Biochemist: The target is a tyrosine-type recombinase/integrase from Enterobacterales: HFLNDLAGYTGSIITKTATQIIMLTGVRTQELRFARWEDINLEKKLWEIPAEVMKMKRPHIVPLSEQVITLFKQLEPISKHYPLVFIGRNDPRKPISKESINQVIELIGYKGRLTGHGFRHTMS

The starting binder is an antibody Fv: VH: QVQLQQSGPRLVRPSQTLSLTCAISGDSVSDTTVAWSWIRQSPSRGLEWLGRTLFMVRWVNEYAVSVKSRITVNPDTSRNQFTLQLNSVTPEDTALYYCARRPTTGDKNAFDYWGQGTLVTVSS VL: QSALTQPASVSGSPGQSITISCTGTSSDVGLGFKVTWYQQHPDKAPKVLLYYFDTRASGVSSRFSGSKSGNTASLTISGLQAEDQADYHCSSRALSRTYVFGGGTKLTVL

Modelled complex:
Amino acid sequence: HFLNDLAGYTGSIITKTATQIIMLTGVRTQELRFARWEDINLEKKLWEIPAEVMKMKRPHIVPLSEQVITLFKQLEPISKHYPLVFIGRNDPRKPISKESINQVIELIGYKGRLTGHGFRHTMS
Amino acid sequence: QVQLQQSGPRLVRPSQTLSLTCAISGDSVSDTTVAWSWIRQSPSRGLEWLGRTLFMVRWVNEYAVSVKSRITVNPDTSRNQFTLQLNSVTPEDTALYYCARRPTTGDKNAFDYWGQGTLVTVSS
Amino acid sequence: QSALTQPASVSGSPGQSITISCTGTSSDVGLGFKVTWYQQHPDKAPKVLLYYFDTRASGVSSRFSGSKSGNTASLTISGLQAEDQADYHCSSRALSRTYVFGGGTKLTVL
């Protein structure tokens, strides 16, 4: 449901793709926002998240599904010549905002409640 | 054309701090698409990467585990250079020291420009 | 020691082909990090030869080629020439955005 509703989202392709990747991988928003291309290995299907981000002594390795790999490949022509995967709309040296991701999740969640079966919760 | 010019003392006493400078022309130390590294070479250990600095949203450093407790790599945007400080040196730190550039974006991520090398001897 | 294992030396005669190996570990090449090869002549800094196992840098002769099998990368020099006499280094990324080199291989052209 959520991924289908997100497919209808017409905003920024980077923000849409970022939200899809969070939902499919379960990584934290800050881990996603600060992802670097140098840490993504599409051939080995792995994403290294640095230890300092996780407050751990060793890095976290996230395995990538074929769905997630396809999403990263969609971003390659857009941002691979910059260090960050999820570049900011107005400044590619900065990541997309946390608020942008949260806003997409809220819009899809609200849309789901309006179109879901048994919309029996009041809109109260 | 990118050029890296090294300077610094060639003899350092044990327990002192080894300091080297790498001046950059043809690129900026704050270029967000490259990292600036120190690498040393000795007959017994070959080439050994020591650490790097790079500018993304802020300055980010990574250091080799073997020297992490003793090393600092500092950028200097006003002089377009970066420095190595290696504290508490021993004769085992005797080596030919290089600074080097490595792109962090694209498909050609290798140490593509190197300084001329500085042979540093650590001896009483 | 070096995280990547190379033979200390190899030798060959002009016109021959030689191969230099570079074997990684589970914490570098085994994690899918790619191998880059450097050539270093005496008293000079290393120079990029091959990116990512097998992609030649600009201006590098097609006599230099690369391959991989498991955790081992190989550099092959065909049609060996006197100017190929140099040290050859492999490198890989390792965890936490660090880098490792092999111990280096001295190629002698007889």
């Amino acid at each position: 449901h959520f991924l289908n509703d997100l497919a209808g989202y017409t905003g920024s392709i980077i923000t849409k793709t970022a939200t899809q990747i969070i939902m499919l991988t379960g990584v934290r928003t800050q881990e996603l926002r600060f992802a670097r291309w140098e840490d993504i290995n599409l051939e080995k299907k792995l994403w290294e998240i640095p230890a300092e981000v996780m407050k751990m002594k060793r890095p976290h390795i996230v395995p990538l599904s074929e769905q997630v790999i396809t999403l990263f490949k969609q971003l390659e022509p857009i941002s691979k010549h910059y260090p960050l995967v999820f570049i900011g709309r107005n400044d590619p040296r900065k990541p997309i905002s946390k608020e942008s991701i949260n806003q997409v999740i809220e819009l899809i969640g609200y849309k789901g409640r309006l179109t879901g079966h048994g919309f029996r919760h009041t809109m109260s | 054309q990118v050029q890296l010019q090294q300077s610094g003392p060639r003899l350092v006493r044990p327990s002192q701090t080894l300091s080297l400078t790498c001046a950059i022309s043809g690129d900026s130390v704050s270029d967000t698409t490259v990292a600036w590294s120190w690498i040393r070479q000795s007959p017994s250990r070959g080439l050994e990467w020591l650490g790097r600095t790079l500018f993304m949203v802020r300055w980010v450093n990574e250091y080799a585990v073997s020297v992490k407790s003793r090393i600092t790599v500092n950028p200097d945007t006003s002089r377009n250079q970066f420095t190595l400080q290696l504290n508490s040196v021993t004769p085992e730190d005797t080596a030919l020291y290089y600074c080097a550039r490595r792109p962090t974006t694209g498909d050609k991520n290798a140490f593509d420009y190197w300084g001329q090398g500085t042979l540093v001897t650590v001896s009483s | 020691q070096s995280a990547l294992t190379q033979p200390a030396s190899v030798s060959g005669s002009p016109g021959q082909s030689i191969t230099i190996s570079c074997t990684g570990t589970s914490s570098d090449v085994g994690l899918g990090f790619k191998v880059t090869w450097y050539q270093q002549h005496p008293d000079k800094a290393p120079k990029v030869l091959l990116y990512y196992f097998d992609t030649r840098a600009s201006g590098v002769s097609s006599r230099f080629s690369g391959s991989k099998s498991g955790n081992t990368a190989s550099l092959t020099i065909s049609g060996l020439q006197a100017e190929d006499q140099a040290d050859y280094h492999c490198s890989s990324r390792a965890l936490s955005r660090t880098y490792v080199f092999g111990g280096g291989t001295k190629l002698t052209v007889l």

With residues numbered sequentially along each chain, how does it sit?

Structural biologist: The structures and binding changes here are all computational predictions, not experimental observations. Light-chain Arg93 and Arg97 and heavy-chain Arg52 form salt bridges with an acidic patch that includes target Glu38, Asp39 and Glu48. Heavy-chain Met56 and Thr105 cover the target stretch from His81 to Leu84, while CDR-L1 reaches target Asn41. Each trial is compared with the best design so far, called the reference.

Biochemist: What does light-chain G32S do?

Structural biologist: It is predicted to be strongly deleterious. Gly32, in CDR-L1, hydrogen-bonds through its backbone to target Asn41, and the serine variant cannot be placed reliably. The loop may need glycine's flexibility or small size here.

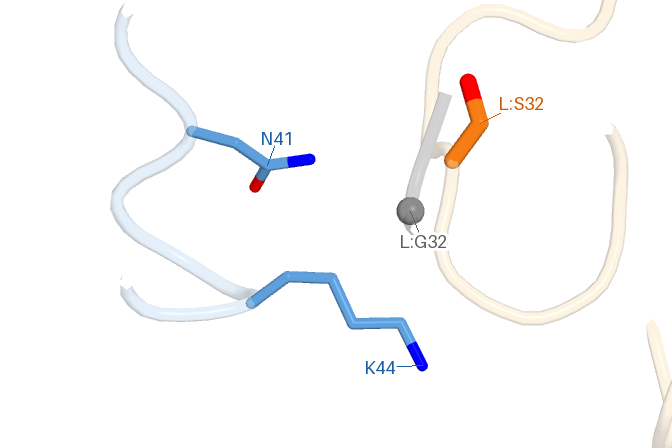
Light-chain G32S near target Asn41 and Lys44, with the old residue gray, the new one orange and target residues blue. The close-ups each come from a single predicted structure, whose polar contacts are dashed; the text follows the consensus of the predictions, so the two can differ.

Biochemist: And heavy-chain T105Q, in CDR-H3?

Structural biologist: Predicted affinity falls. Thr105 rests against target His81, Tyr82 and Pro83. The glutamine variant's pose is uncertain, but a long polar side chain plausibly fits these rings less well than compact threonine.

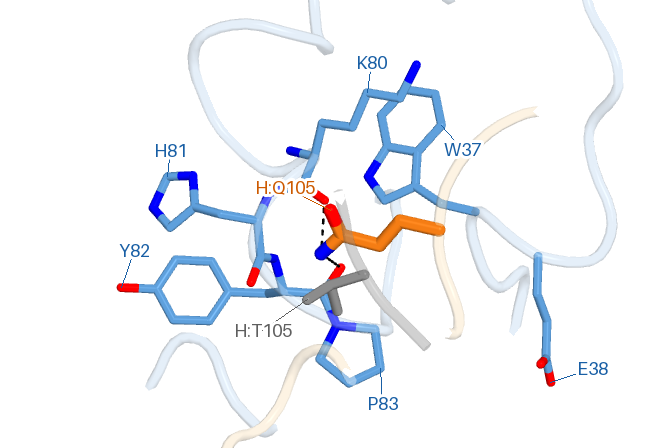
Heavy-chain T105Q beside target His81, Tyr82 and Pro83.

Biochemist: How does heavy-chain M56E fare?

Structural biologist: It is a poorer predicted binder. Met56, in CDR-H2, lies against target Arg36, Pro83 and Leu84, and no dependable pose emerges with glutamate. Although an acid might pair with the arginine, burying its charge beside proline and leucine probably costs more.

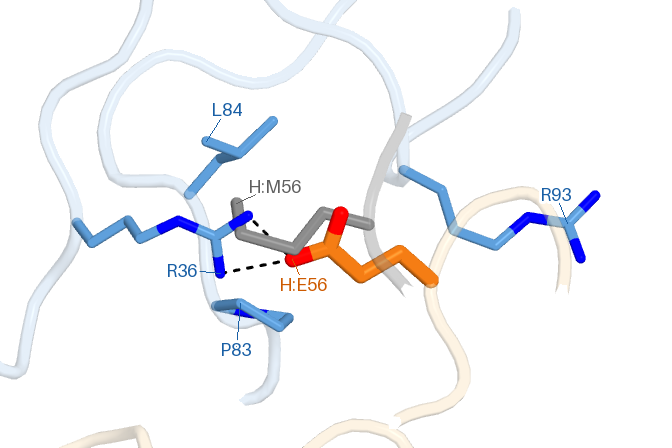
Heavy-chain M56E with target Arg36, Pro83 and Leu84.

Biochemist: What about light-chain L31I, in CDR-L1?

Structural biologist: That is a predicted gain, and it becomes the reference. Leu31 only grazes target Asn41, Lys44 and Leu46. Isoleucine settles against target Asp39, Ile40, Asn41 and Glu48, and its backbone hydrogen-bonds to Asn41. Branching closer to the backbone may seat the loop better. Other contacts adjust too: heavy-chain Val57 meets target Lys94, while light-chain Leu95 leaves target Glu48.

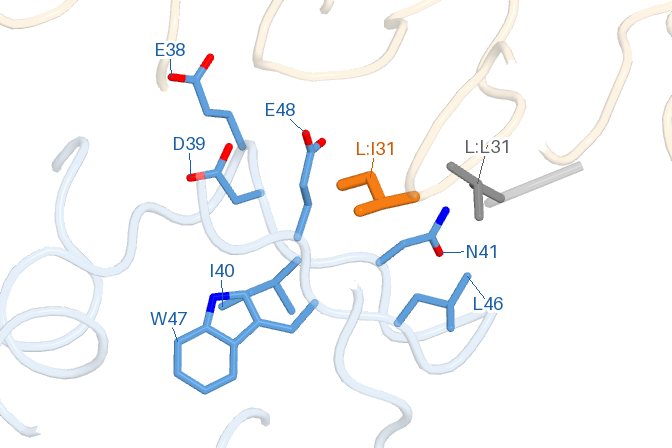
Light-chain L31I among target Asp39, Ile40, Asn41 and Glu48.

Biochemist: What happens with light-chain R93Y, in CDR-L3?

Structural biologist: Predicted affinity falls sharply. Arg93 forms salt bridges with target Asp39 and Glu48 and hydrogen-bonds to the backbone of Glu38. With tyrosine, the binding arrangement is unresolved, probably because a neutral ring cannot replace that charged network.

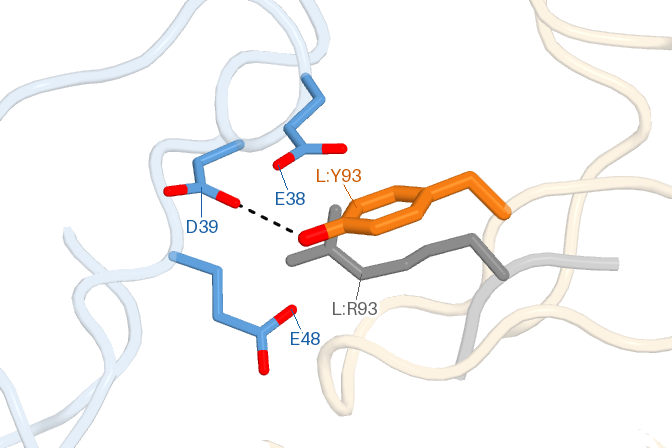
Light-chain R93Y facing target Glu38, Asp39 and Glu48.

Biochemist: And light-chain R93N?

Structural biologist: This is also a large predicted loss, with no trustworthy pose. Asparagine can donate hydrogen bonds, but it is short and uncharged. Both replacements suggest that the target's acids favor arginine's combination of reach and positive charge.

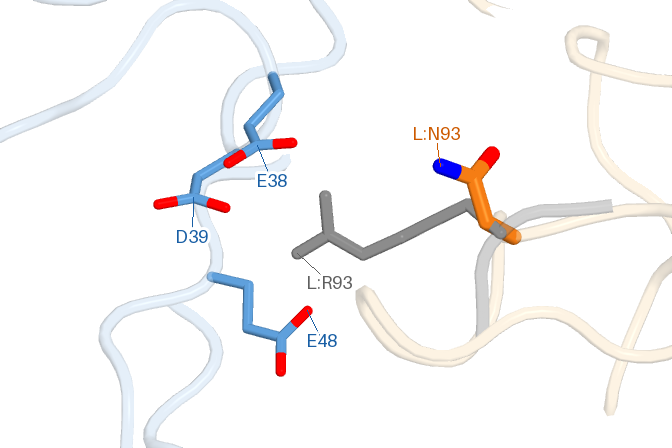
Light-chain R93N facing target Glu38, Asp39 and Glu48.

Biochemist: How does light-chain F33P, in CDR-L1, turn out?

Structural biologist: It is predicted to be damaging. Phe33 only brushes target Lys44, whereas proline sits against Lys44 and Leu46. However, the pose shifts, and although some new heavy-chain contacts form, heavy-chain Thr105 loses target His81 and Tyr82. Closer local packing seems not to repay the disturbance elsewhere.

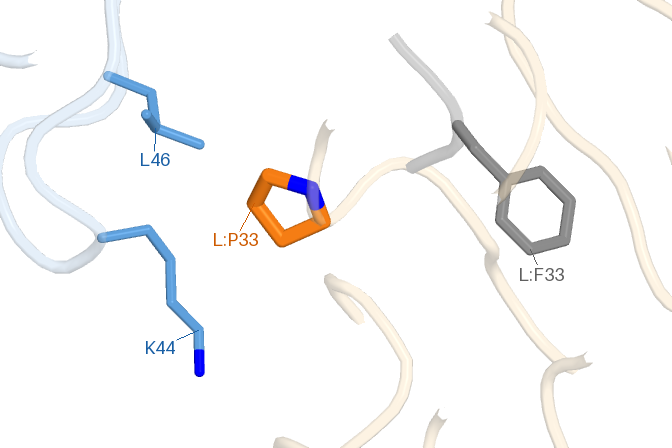
Light-chain F33P beside target Lys44 and Leu46.

Biochemist: What does heavy-chain R52W do?

Structural biologist: It gives a much poorer predicted binder. Arg52, in CDR-H2, pairs with target Glu38 while sitting near the like-charged target Arg36. The tryptophan variant has no reliable placement. Losing the salt bridge and adding bulk presumably outweigh any relief from repulsion.

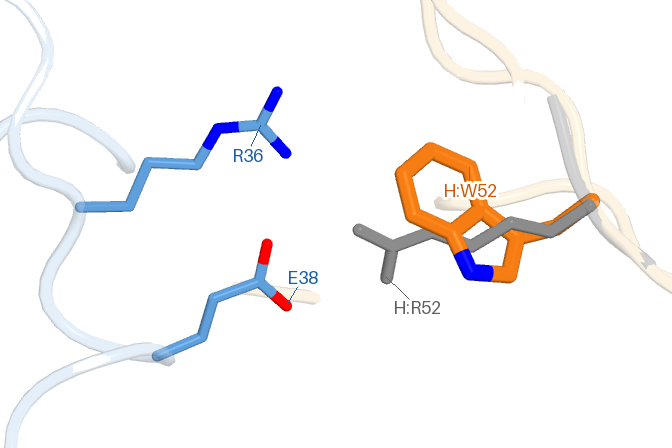
Heavy-chain R52W near target Arg36 and Glu38.

Biochemist: And light-chain S96G, in CDR-L3?

Structural biologist: The change is predicted to be beneficial, and it joins L31I in the reference. Serine and glycine make the same backbone hydrogen bond to target Glu48, so the contacts do not explain the difference. Glycine might let the loop turn with less strain.

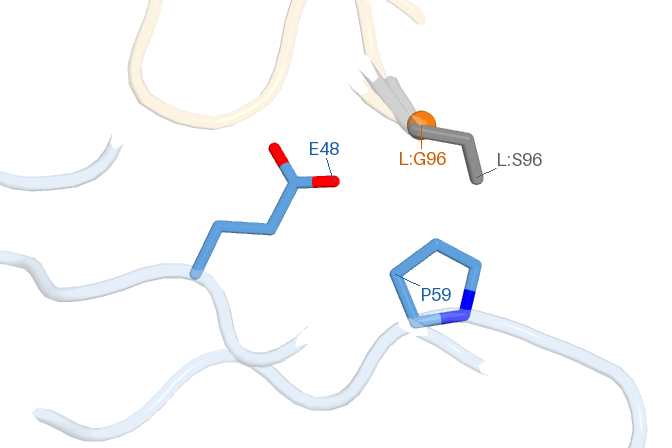
Light-chain S96G with target Glu48 and Pro59.

Biochemist: What about its neighbor, with light-chain L95D?

Structural biologist: That is predicted to be severely damaging. Leu95 makes a nonpolar contact with target Pro59, and the aspartate variant's position is unclear. Aspartate would give up that hydrophobic surface and bring negative charge near target Glu48, either of which could hurt.

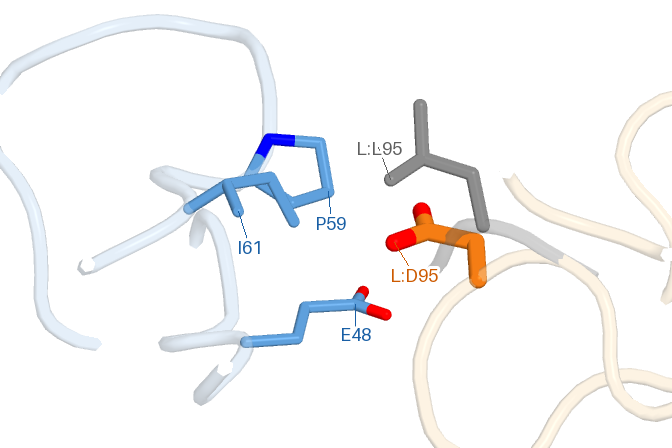
Light-chain L95D near target Glu48, Pro59 and Ile61.

Biochemist: How does light-chain I31F compare with the reference?

Structural biologist: Predicted affinity falls. Phenylalanine keeps the backbone hydrogen bond to target Asn41, but trades isoleucine's packing against Asp39, Asn41 and Glu48 for Leu46. Light-chain Gly30 gains a hydrogen bond to target Lys44, while light-chain Lys68 loses its salt bridge with target Glu43. The ring may be too large for isoleucine's place.

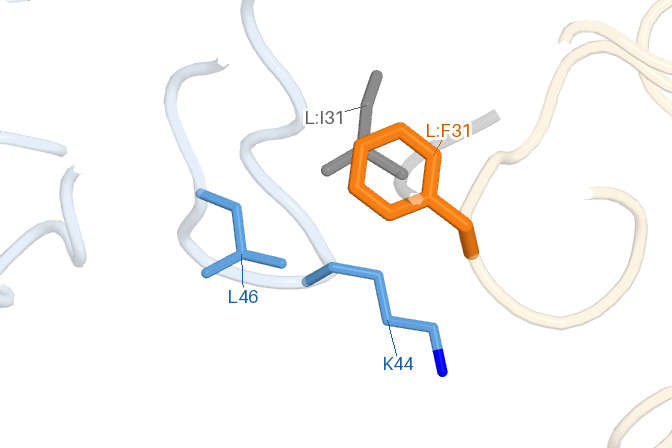
Light-chain I31F beside target Lys44 and Leu46.

Biochemist: And light-chain I31L, restoring the starting residue?

Structural biologist: It is a large predicted loss. Isoleucine's packing and backbone hydrogen bond give way to a glancing contact with target Ile61, and the light-chain Lys68 salt bridge disappears again. Since these residues are isomers, shape appears to matter more than hydrophobicity alone.

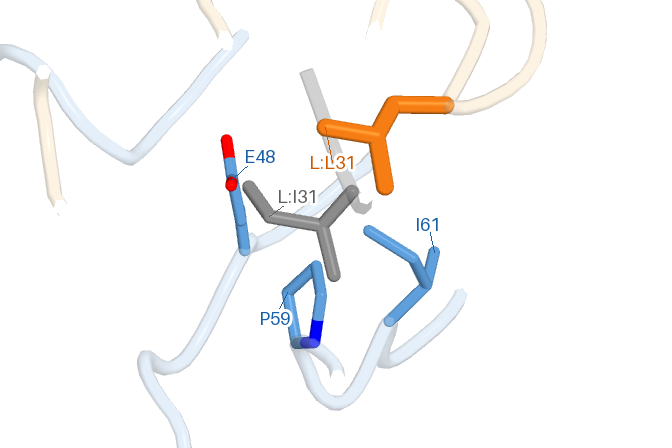
Light-chain I31L with target Glu48, Pro59 and Ile61.

Biochemist: What does light-chain I31R give?

Structural biologist: A poorer predicted binder. Arginine merely skims target Asn41, Lys44, Leu46 and Ile61, and light-chain Lys68 again loses its partner. The arginine forms no salt bridge with the acids that isoleucine touches, so this position seems to reward fit over charge.

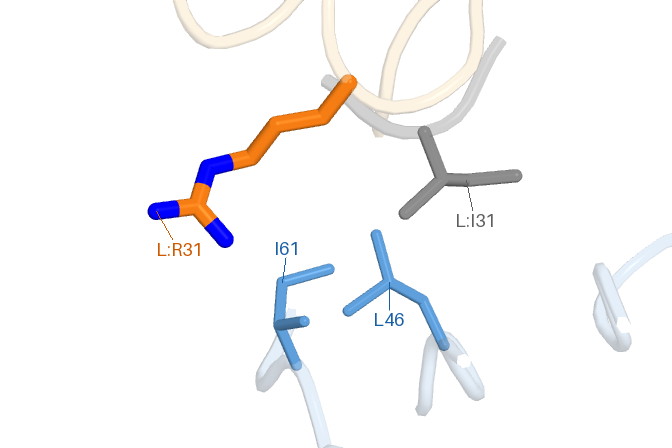
Light-chain I31R near target Leu46 and Ile61.

Biochemist: What happens in the trial of light-chain R97E?

Structural biologist: Predicted affinity falls steeply. Arg97, in CDR-L3, lies along target Arg36 and Pro50 and forms a salt bridge with Asp39. Glutamate leaves the pose undetermined. It might suit target Arg36, but would probably be repelled by the surrounding acids.

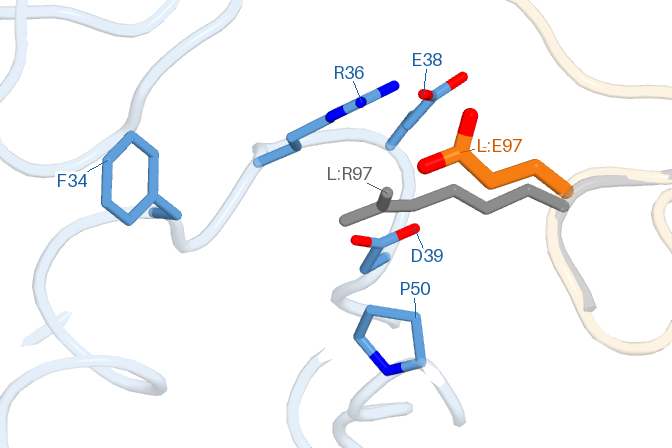
Light-chain R97E among target Arg36, Glu38, Asp39 and Pro50.

Biochemist: How about heavy-chain G106R, in CDR-H3?

Structural biologist: It is predicted to be advantageous and is carried into the reference. Just before this change, Gly106 has only slight contact with target Lys80. Arginine stretches against target Trp37, Leu42 and Lys80, forms a salt bridge with Glu76 and makes a backbone-to-backbone hydrogen bond with Lys80. Light-chain Lys34 also engages target Ile40 and Asn41, although heavy-chain Thr105 loses target Pro83. Arginine's hydrocarbon stem and charged tip plausibly suit a nonpolar patch bordered by an acid.

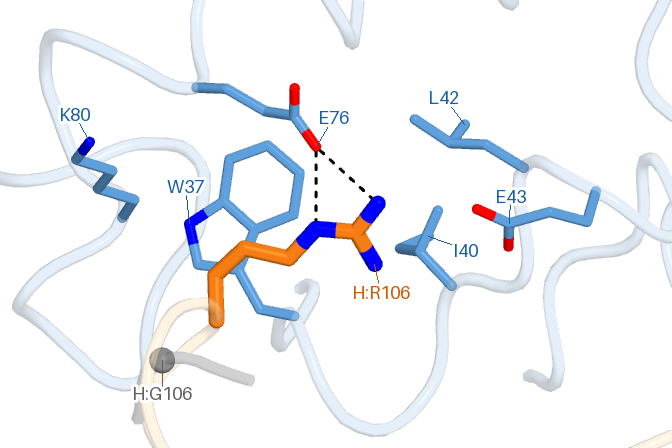
Heavy-chain G106R with target Trp37, Leu42, Glu76 and Lys80.

Biochemist: And light-chain R97Y?

Structural biologist: It is predicted to be strongly deleterious. Tyrosine contacts target Asp39, Glu48 and Pro50 and hydrogen-bonds to the Glu48 backbone, but the Asp39 salt bridge and the packing against Arg36 are gone. Light-chain Ile31, Lys34 and Asn71 also lose contacts. Taken with the glutamate result, this suggests that positive charge matters here and new packing cannot replace it.

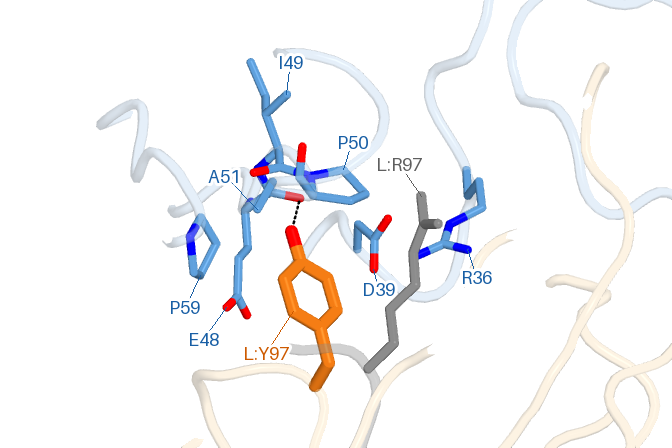
Light-chain R97Y among target Arg36, Asp39, Glu48 and Pro50.

Biochemist: Which design comes out best overall?

Structural biologist: The one combining light-chain L31I and S96G with heavy-chain G106R: VH: QVQLQQSGPRLVRPSQTLSLTCAISGDSVSDTTVAWSWIRQSPSRGLEWLGRTLFMVRWVNEYAVSVKSRITVNPDTSRNQFTLQLNSVTPEDTALYYCARRPTTRDKNAFDYWGQGTLVTVSS VL: QSALTQPASVSGSPGQSITISCTGTSSDVGIGFKVTWYQQHPDKAPKVLLYYFDTRASGVSSRFSGSKSGNTASLTISGLQAEDQADYHCSSRALGRTYVFGGGTKLTVL

It is a much better predicted binder than the start, though its modelled interface is only moderately certain. For example, light-chain Ile31 now lies against target Leu46 and Ile61, so the preference for isoleucine is clearer than its exact partners.

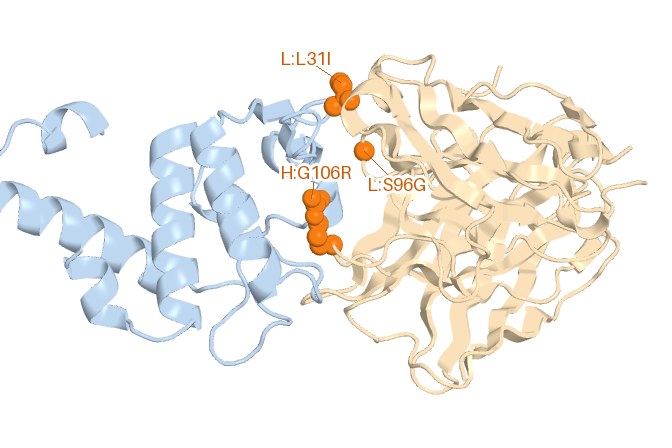
The final complex, with the target pale blue, the binder pale orange and side chains that differ from the start as orange spheres.

Biochemist: So what does this target want from a binder?

Structural biologist: The predictions favor arginines that reach its acids: light-chain Arg93 to target Asp39 and Glu48, light-chain Arg97 to Asp39, heavy-chain Arg52 to Glu38, and heavy-chain Arg106 to Glu76. Around these, they favor uncharged side chains of matching shape. Heavy-chain Met56 covers target Pro83 and Leu84, heavy-chain Thr105 meets His81 and Tyr82, and light-chain Leu95 rests on Pro59. In the light-chain loops, isoleucine is preferred at position 31, and glycine over serine at 32 and 96.

They argue against replacing the salt-bridging arginines, putting acids at the hydrophobic contacts, lengthening heavy-chain Thr105 to glutamine, or placing proline at light-chain position 33. Nor is arginine favored everywhere, as light-chain position 31 shows: it appears to help where its tip finds an acidic partner.